Mutating a nanobody against a Bacillaceae transcriptional regulator

The target is a transcriptional regulator from Bacillaceae, possibly a single domain of it: MNILICSLLKGYIIRRKLRERIIMLKSKIKIRLAELDMKQQDLAEELGVTKQSLNAWVNGRSIPTLEMAFKIAVKLDCTVDDLFTYTED

The starting nanobody, numbered sequentially along its chain, is: QVKLQESGGGLVQPGGSLRLSCASSVPLSSFFLLGWYRQAPGKQRELVAGIGVRGNTMYADSVKGRFTISRDDAKNTVFLQMNSLTTEDTAVYYCNAKQRLDGPIQKYWGQGTQVTVSS

Predicted complex (target, then binder):
């Protein structure tokens, strides 16, 4: 029985879930794209990123770096605050 | 009562240039996005170019490097400079403006101006 491996995996899973809940950013990138009539794939090309990376940011599965968030805001003619909302409740 | 009026369309030979204008009845600063769309017969209307209130521009891949969108806020006019035209650019071109008031986003369209690129 590999009790130590199970404990390590449990700790990893708990830290991953806690990190996801601590980072409570809601992305409004999809809404802004719709306002501009811009396709998500066109934004990915403009930014020089994969469709998969952008899709993850749009759907909140991951968070872009701060620098990338500003690049996205510039490309979408807005501010970072227009694209992301943070809640602590 | 927002009104948009396009002008500057016409017949031009391949390789030629045209400049489209779109006059607004209200200040351009009241819109968060101004743009040009086009629709060829039997095709869907597509975005050609857009310009935001902060000055960022957007272009369809098919027109990048050939078309330039600009705005003159003093004249309440948006422009589309079209260079190196090809027959694939033949379409009705529409001015579009989007405004955020106290409710849903309002979208305004001009009546369109015909651009025909033909030998």
């Amino acid at each position: 029985m590999n009790i130590l491996i199970c404990s390590l995996l449990k700790g990893y899973i708990i830290r991953r879930k806690l990190r996801e809940r601590i980072i409570m950013l809601k992305s409004k990138i999809k809404i802004r794209l719709a306002e501009l009539d811009m396709k998500q794939q066109d934004l990915a090309e403009e930014l020089g990123v994969t469709k998969q990376s952008l899709n993850a940011w749009v759907n909140g599965r991951s968070i872009p770096t701060l620098e990338m968030a500003f690049k996205i805001a510039v490309k979408l003619d807005c501010t970072v605050d227009d694209l992301f909302t943070y809640t602590e409740d | 009562q927002v009104k948009l009026q396009e002008s500057g369309g016409g017949l031009v030979q391949p390789g030629g240039s045209l400049r489209l204008s779109c006059a607004s009845s209200v200040p351009l600063s009241s819109f968060f996005l101004l743009g040009w769309y086009r629709q060829a017969p039997g095709k869907q209307r597509e975005l050609v170019a857009g310009i935001g209130v902060r000055g960022n521009t957007m272009y369809a891949d098919s027109v990048k490097g050939r078309f330039t969108i600009s705005r003159d806020d003093a004249k309440n006019t948006v422009f589309l400079q079209m260079n190196s035209l090809t027959t694939e650019d033949t379409a009705v071109y529409y001015c579009n403006a989007k405004q955020r008031l106290d409710g849903p986003i309002q979208k305004y369209w001009g009546q369109g101006t015909q651009v025909t690129v033909s030998s």

All structures and binding outcomes here are computed predictions, not measurements.

1. In the binder's CDR2, V53, G55 and N56 make backbone hydrogen bonds to target D77, and N56 also packs against target K75 and D77 and bonds to the K75 backbone. What does V53R/G55F/N56T do? Prediction: The mutant is expected to enhance affinity and becomes the template, the best design so far, on which further mutations are made. The backbone bonds to D77 persist, while T56 hydrogen-bonds to D77 and the target's V74 backbone. Threonine may suit this spot better, but its effect cannot be separated from the other mutations.

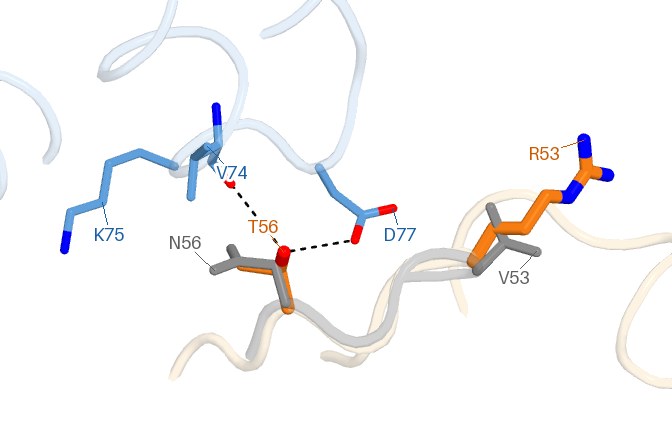
N56T and V53R near target V74, K75 and D77, with old side chains gray, new ones orange and target residues blue. Only one of the repeated predictions is pictured each time, with dashes for its possible hydrogen bonds; the text counts only contacts that most of the models share.

2. Binder G52 only grazes target D77. How does G52L fare? Prediction: It is predicted to be very harmful, and the template stays. No reliable binding pose emerges. Glycine may be needed because space is tight, or because it permits a backbone shape that leucine resists.

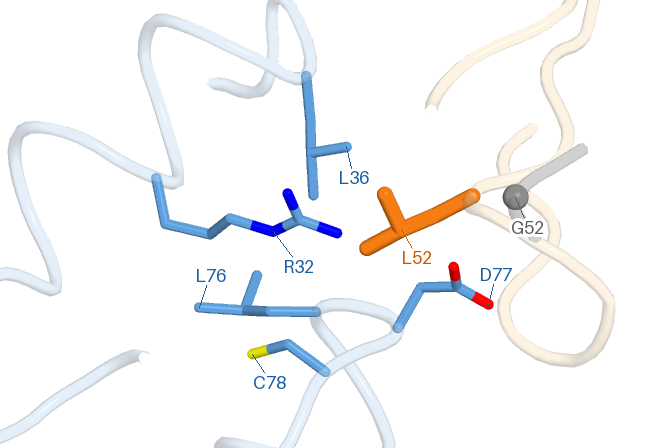
G52L laid onto the template's pose, with target R32, L36, L76, D77 and C78.

3. Binder L33 rests on target L36, binder I105 on target E35, and the backbone of binder R53 bonds to target D77. What follows from L33V/R53W/I105V? Prediction: This is a far poorer predicted binder and is dropped. Its placement on the target is uncertain, so contacts cannot show which mutation is responsible.

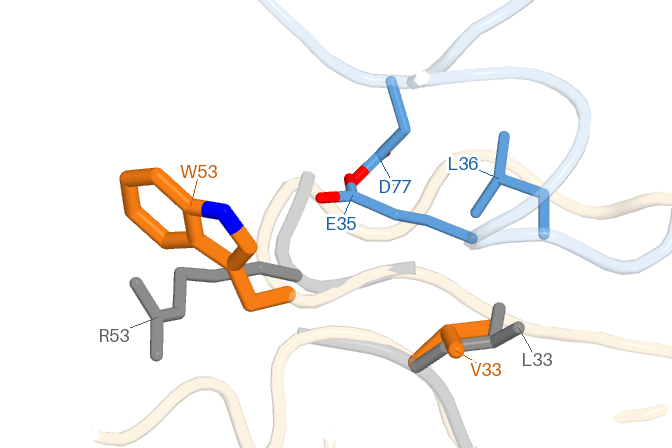
L33V and R53W with target E35, L36 and D77.

4. Binder R54 lies against target D77 and C78 and bonds to D77 through its backbone. What happens with R54N? Prediction: The mutation is predicted to be strongly deleterious, and R54 stays. The complex cannot be modelled with confidence. Asparagine is shorter and uncharged, so it may give up both packing and attraction to the acidic D77.

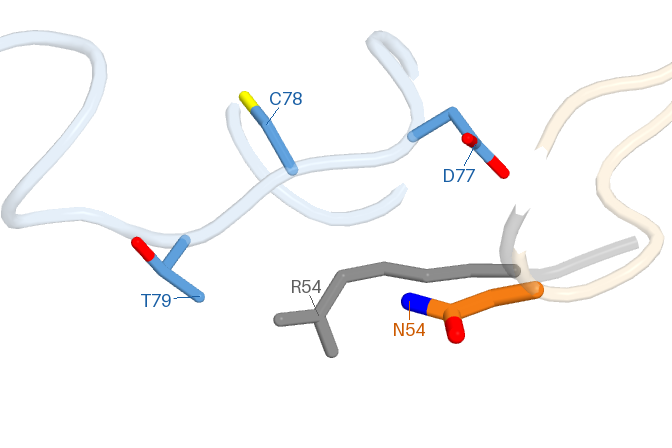
R54N laid onto the template's pose, beside target D77, C78 and T79.

5. And R54I, which puts a hydrophobic side chain at that same contact with target D77 and C78? Prediction: It is expected to reduce affinity sharply, gives no dependable pose and is set aside. Since polar and hydrophobic replacements both suffer, arginine's reach or charge probably matters.

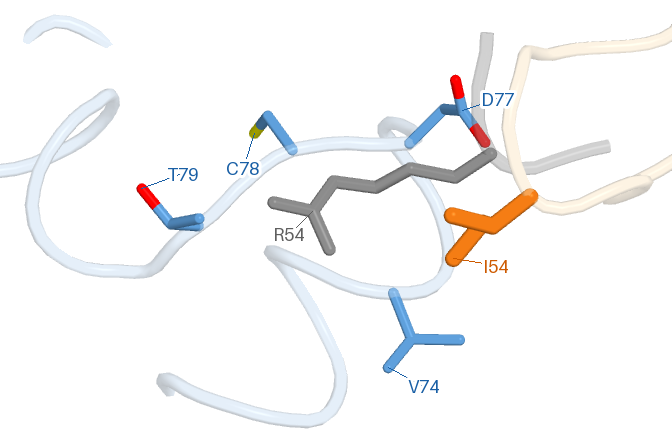
R54I with target V74, D77, C78 and T79.

6. Binder F55 meets target D77 through a backbone hydrogen bond. What is the effect of F55W? Prediction: It is predicted to be very harmful, so F55 remains. The nanobody has no convincing placement. A backbone contact does not explain this, although the larger ring might disturb the loop.

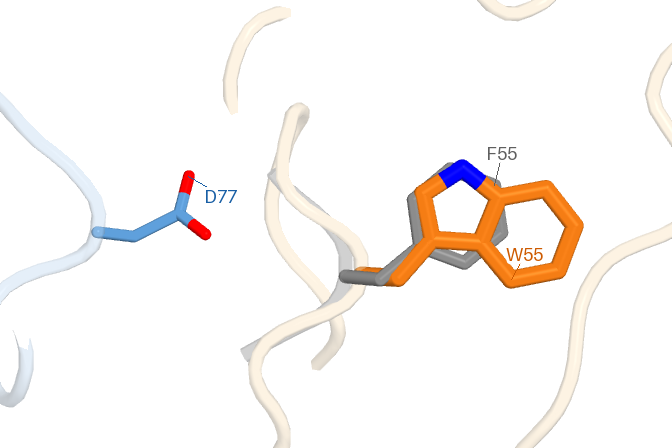
F55W laid onto the template's pose, near target D77.

7. M58, in the binder's CDR2, sits against target L36 and M38. What does M58W bring? Prediction: The mutant is a better predicted binder and becomes the template. W58 keeps those contacts, reaches target L76 and D77, and hydrogen-bonds to the target's K75 backbone. Tryptophan probably covers this hydrophobic patch more fully, and its ring NH offers a donor that methionine's side chain lacks.

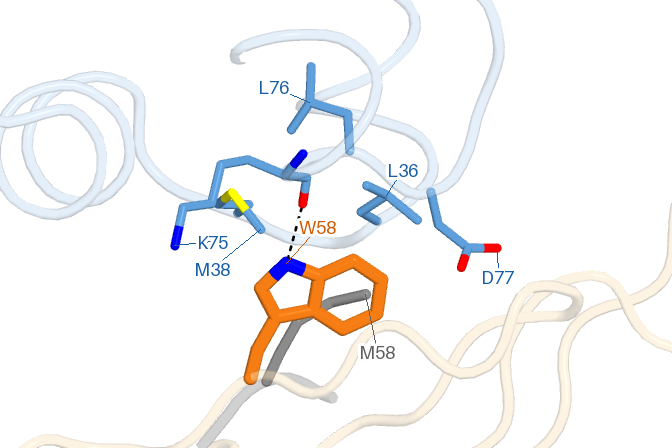
M58W among target L36, M38, K75, L76 and D77.

8. Binder L33 leans on target L36, and binder R53 makes a backbone bond to target D77. How does L33A/R53S compare? Prediction: It is predicted to be highly beneficial and is adopted as the template. A33 hardly reaches L36, and S53 keeps the backbone bond. Binder F32 now packs against target L36, and binder Y37 against target D37. Binder W58 moves its hydrogen bond to the L36 backbone and leaves target L76 and D77. Smaller side chains may let the surfaces settle together, though neither mutation can be credited alone.

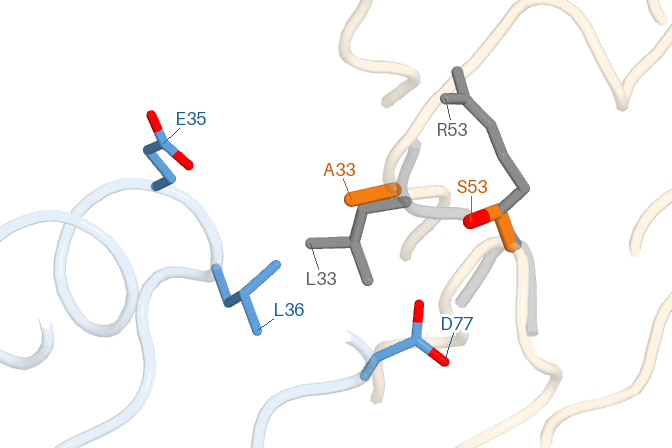
L33A and R53S with target E35, L36 and D77.

9. Binder F55 still bonds to target D77 through its backbone. What about F55Y? Prediction: The mutation is predicted to be neutral, and the template is unchanged. Y55 makes the same bond, and its hydroxyl finds no target partner. The position seems to accept a single ring more readily than tryptophan's fused pair.

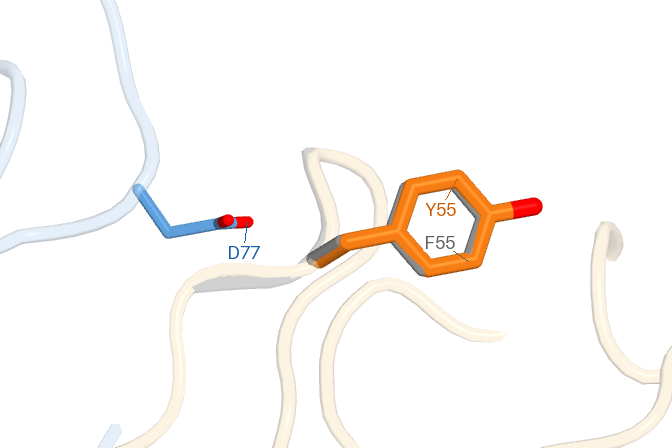
F55Y beside target D77.

10. Binder T56 hydrogen-bonds to the target's D77 and V74 backbone and packs against its K75 and D77, while binder I105 touches target E35. What does T56D/I105T do? Prediction: It is expected to reduce affinity greatly and is not kept. D56 loses threonine's side-chain bonds and puts a negative charge beside D77, and T105 has no lasting target contact. Repulsion and lost packing may both contribute.

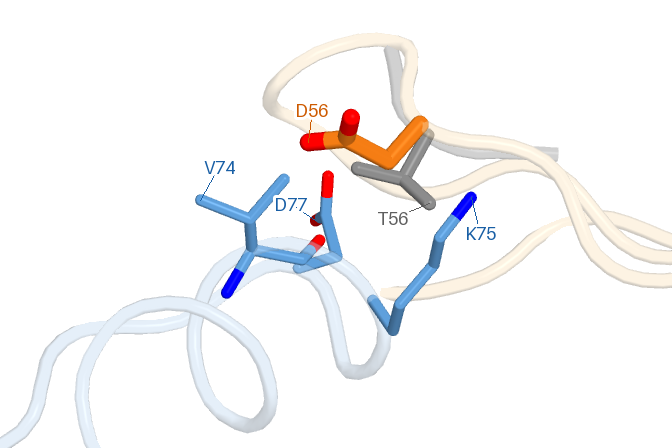
T56D with target V74, K75 and D77.

11. F32, in the binder's CDR1, lies across target E35 and L36. How does F32K turn out? Prediction: The mutant is a much poorer predicted binder, so F32 stays. K32 only brushes target R32, E35 and L36. Binder A33 gains packing against L36, but binder T56 loses its packing with target K75, and binder K98 its salt bridge to target D37. Even beside an acidic residue, a positive charge apparently cannot replace the ring's broad nonpolar surface.

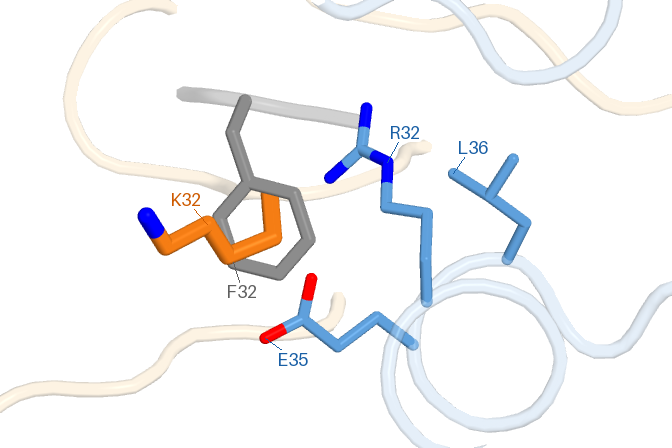
F32K with target R32, E35 and L36.

12. With binder F32 on target E35 and L36, and the backbone of binder S53 bonded to target D77, what comes of F32K/S53Y? Prediction: The pair is predicted to be strongly deleterious and is discarded. K32 makes a backbone bond to target R32. Y53 keeps the D77 bond, packs against that arginine and hydrogen-bonds to target D82, while binder T56 loses its hold on target V74 and K75. F32K is predicted to be harmful alone, and tyrosine's new contacts seem unable to compensate.

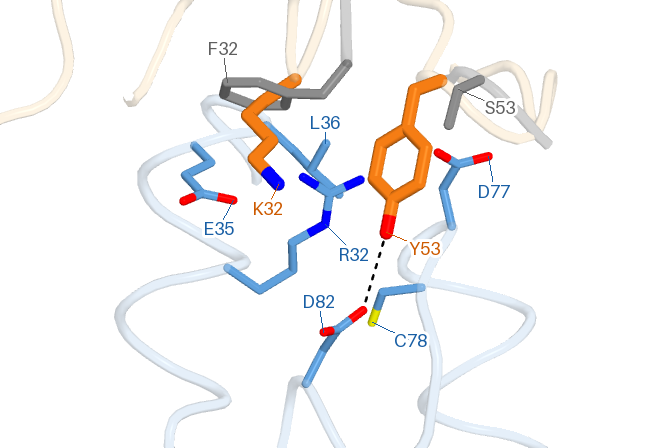
F32K and S53Y with target R32, E35, L36, D77, C78 and D82.

13. Binder F55 bonds to target D77, binder T56 engages target V74, K75 and D77, and binder I105 rests on target E35. What is the result of F55Y/T56R/I105R? Prediction: The combination is predicted to be very harmful, and the template stands. Y55 and R56 keep their backbone bonds. R56 forms a salt bridge with target E46 and bonds to the K75 backbone, but sits near that lysine's positive charge. R105 scarcely meets E35, and binder F32 loses its packing with target L36. Since F55Y alone appears harmless, one or both arginines are the likelier cause.

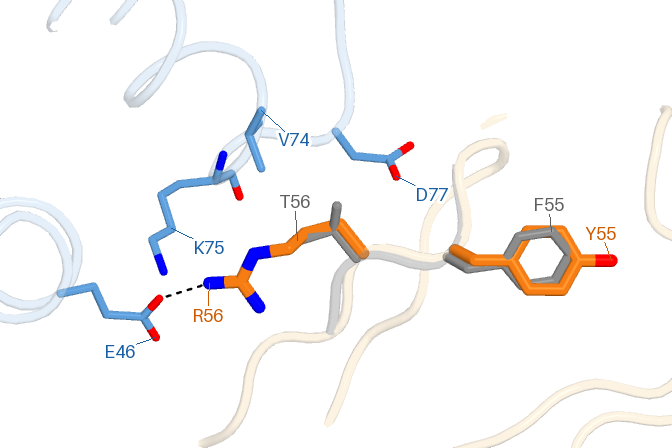
T56R and F55Y with target E46, V74, K75 and D77.

14. Binder F32 covers target E35 and L36, binder G52 skims target D77, and binder R100 forms a salt bridge with E35 near the like-charged target R32. Where does F32I/G52E/R100S lead? Prediction: It is a far poorer predicted binder, with no trustworthy pose, and is left behind. Replacing G52 may be enough, as G52L suggests, but losing the ring or the salt bridge could also matter.

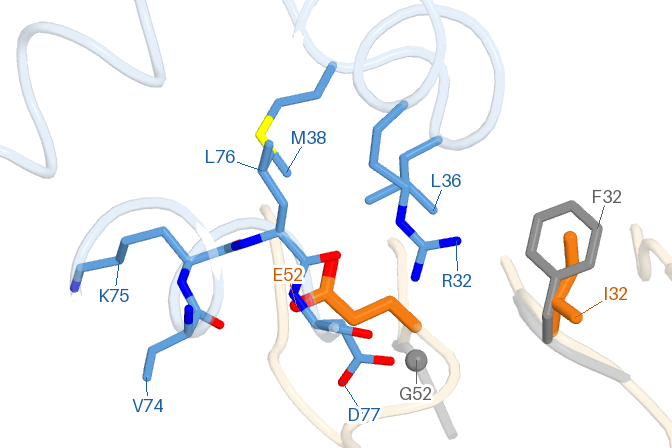
F32I and G52E laid onto the template's pose, with target R32, L36, M38 and V74 to D77.

15. The binder's F32 contacts target E35 and L36, its R54 target D77 and C78, and its T56 target V74, K75 and D77. What does F32N/R54Y/T56I do? Prediction: It is expected to reduce affinity severely and is not carried forward. The binding arrangement is unclear. Each mutation removes a plausibly useful feature (a ring, a charge, a hydroxyl), so none can be singled out.

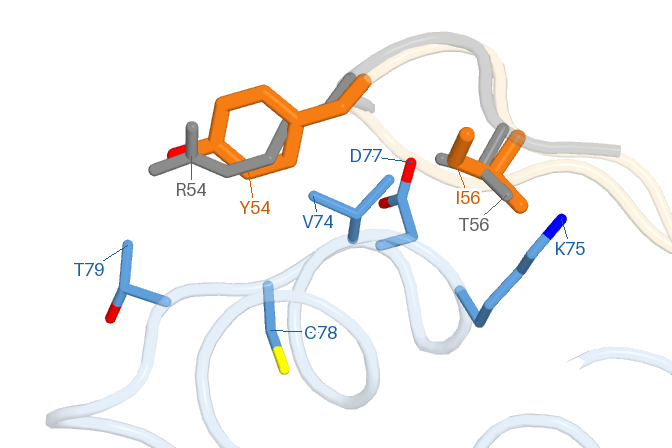
T56I and R54Y with target V74, K75, D77, C78 and T79.

16. Binder S53 reaches target D77 through its backbone. What changes with S53N? Prediction: The mutation is predicted to be harmless but offers no clear gain, so S53 stays. N53 makes the same backbone bond, which probably explains why either small polar residue serves.

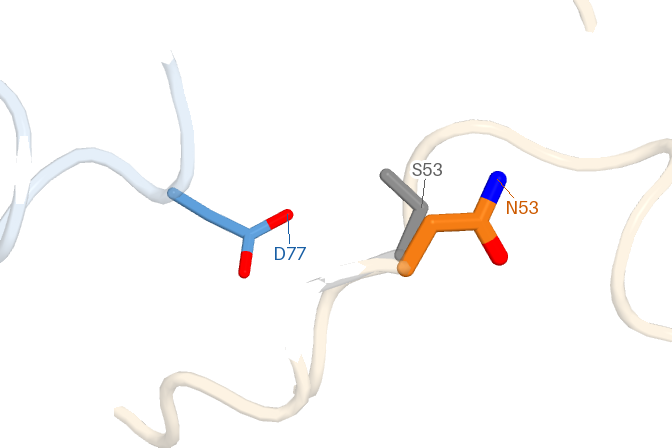
S53N beside target D77.

The best design is mutant 8, which carries L33A/V53S/G55F/N56T/M58W relative to the start and is a far better predicted binder, with a confidently modelled interface: QVKLQESGGGLVQPGGSLRLSCASSVPLSSFFALGWYRQAPGKQRELVAGIGSRFTTWYADSVKGRFTISRDDAKNTVFLQMNSLTTEDTAVYYCNAKQRLDGPIQKYWGQGTQVTVSS

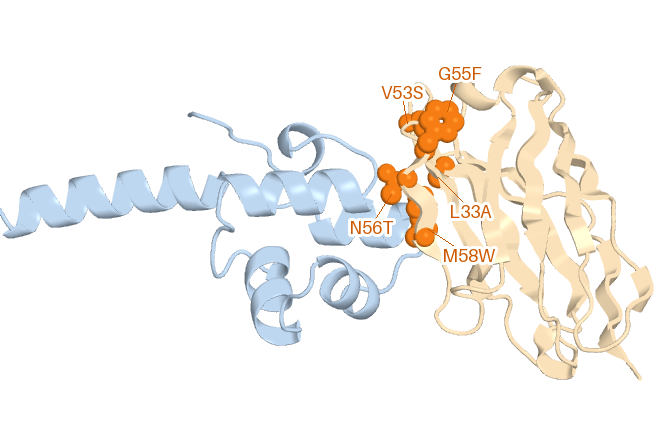
The whole final complex, with the target pale blue, the binder pale orange and side chains that differ from the start as orange spheres.

What does this target want from a binder? The predictions favor a CDR2 whose backbone, from position 53 to 56, hydrogen-bonds to target D77. In that loop they favor glycine at 52, a small polar residue at 53, arginine at 54, phenylalanine or tyrosine at 55, and threonine at 56, although 56 is only ever mutated alongside other positions. Around target L36 they favor aromatic packing from binder F32 and W58, the latter also covering target M38, with alanine at binder position 33. In the model, binder Y37, L47 and K98 meet target D37, binder R100 and I105 meet target E35, and binder K64 pairs with target E46, though none of these is tested alone.

In the binder, the predictions argue against adding a large side chain at 52, replacing R54, and placing tryptophan at 55 or lysine at 32. Less directly, they disfavor either charge at 56 and replacing I105. A new salt bridge or hydrogen bond is not expected to make up for disturbed packing around target L36.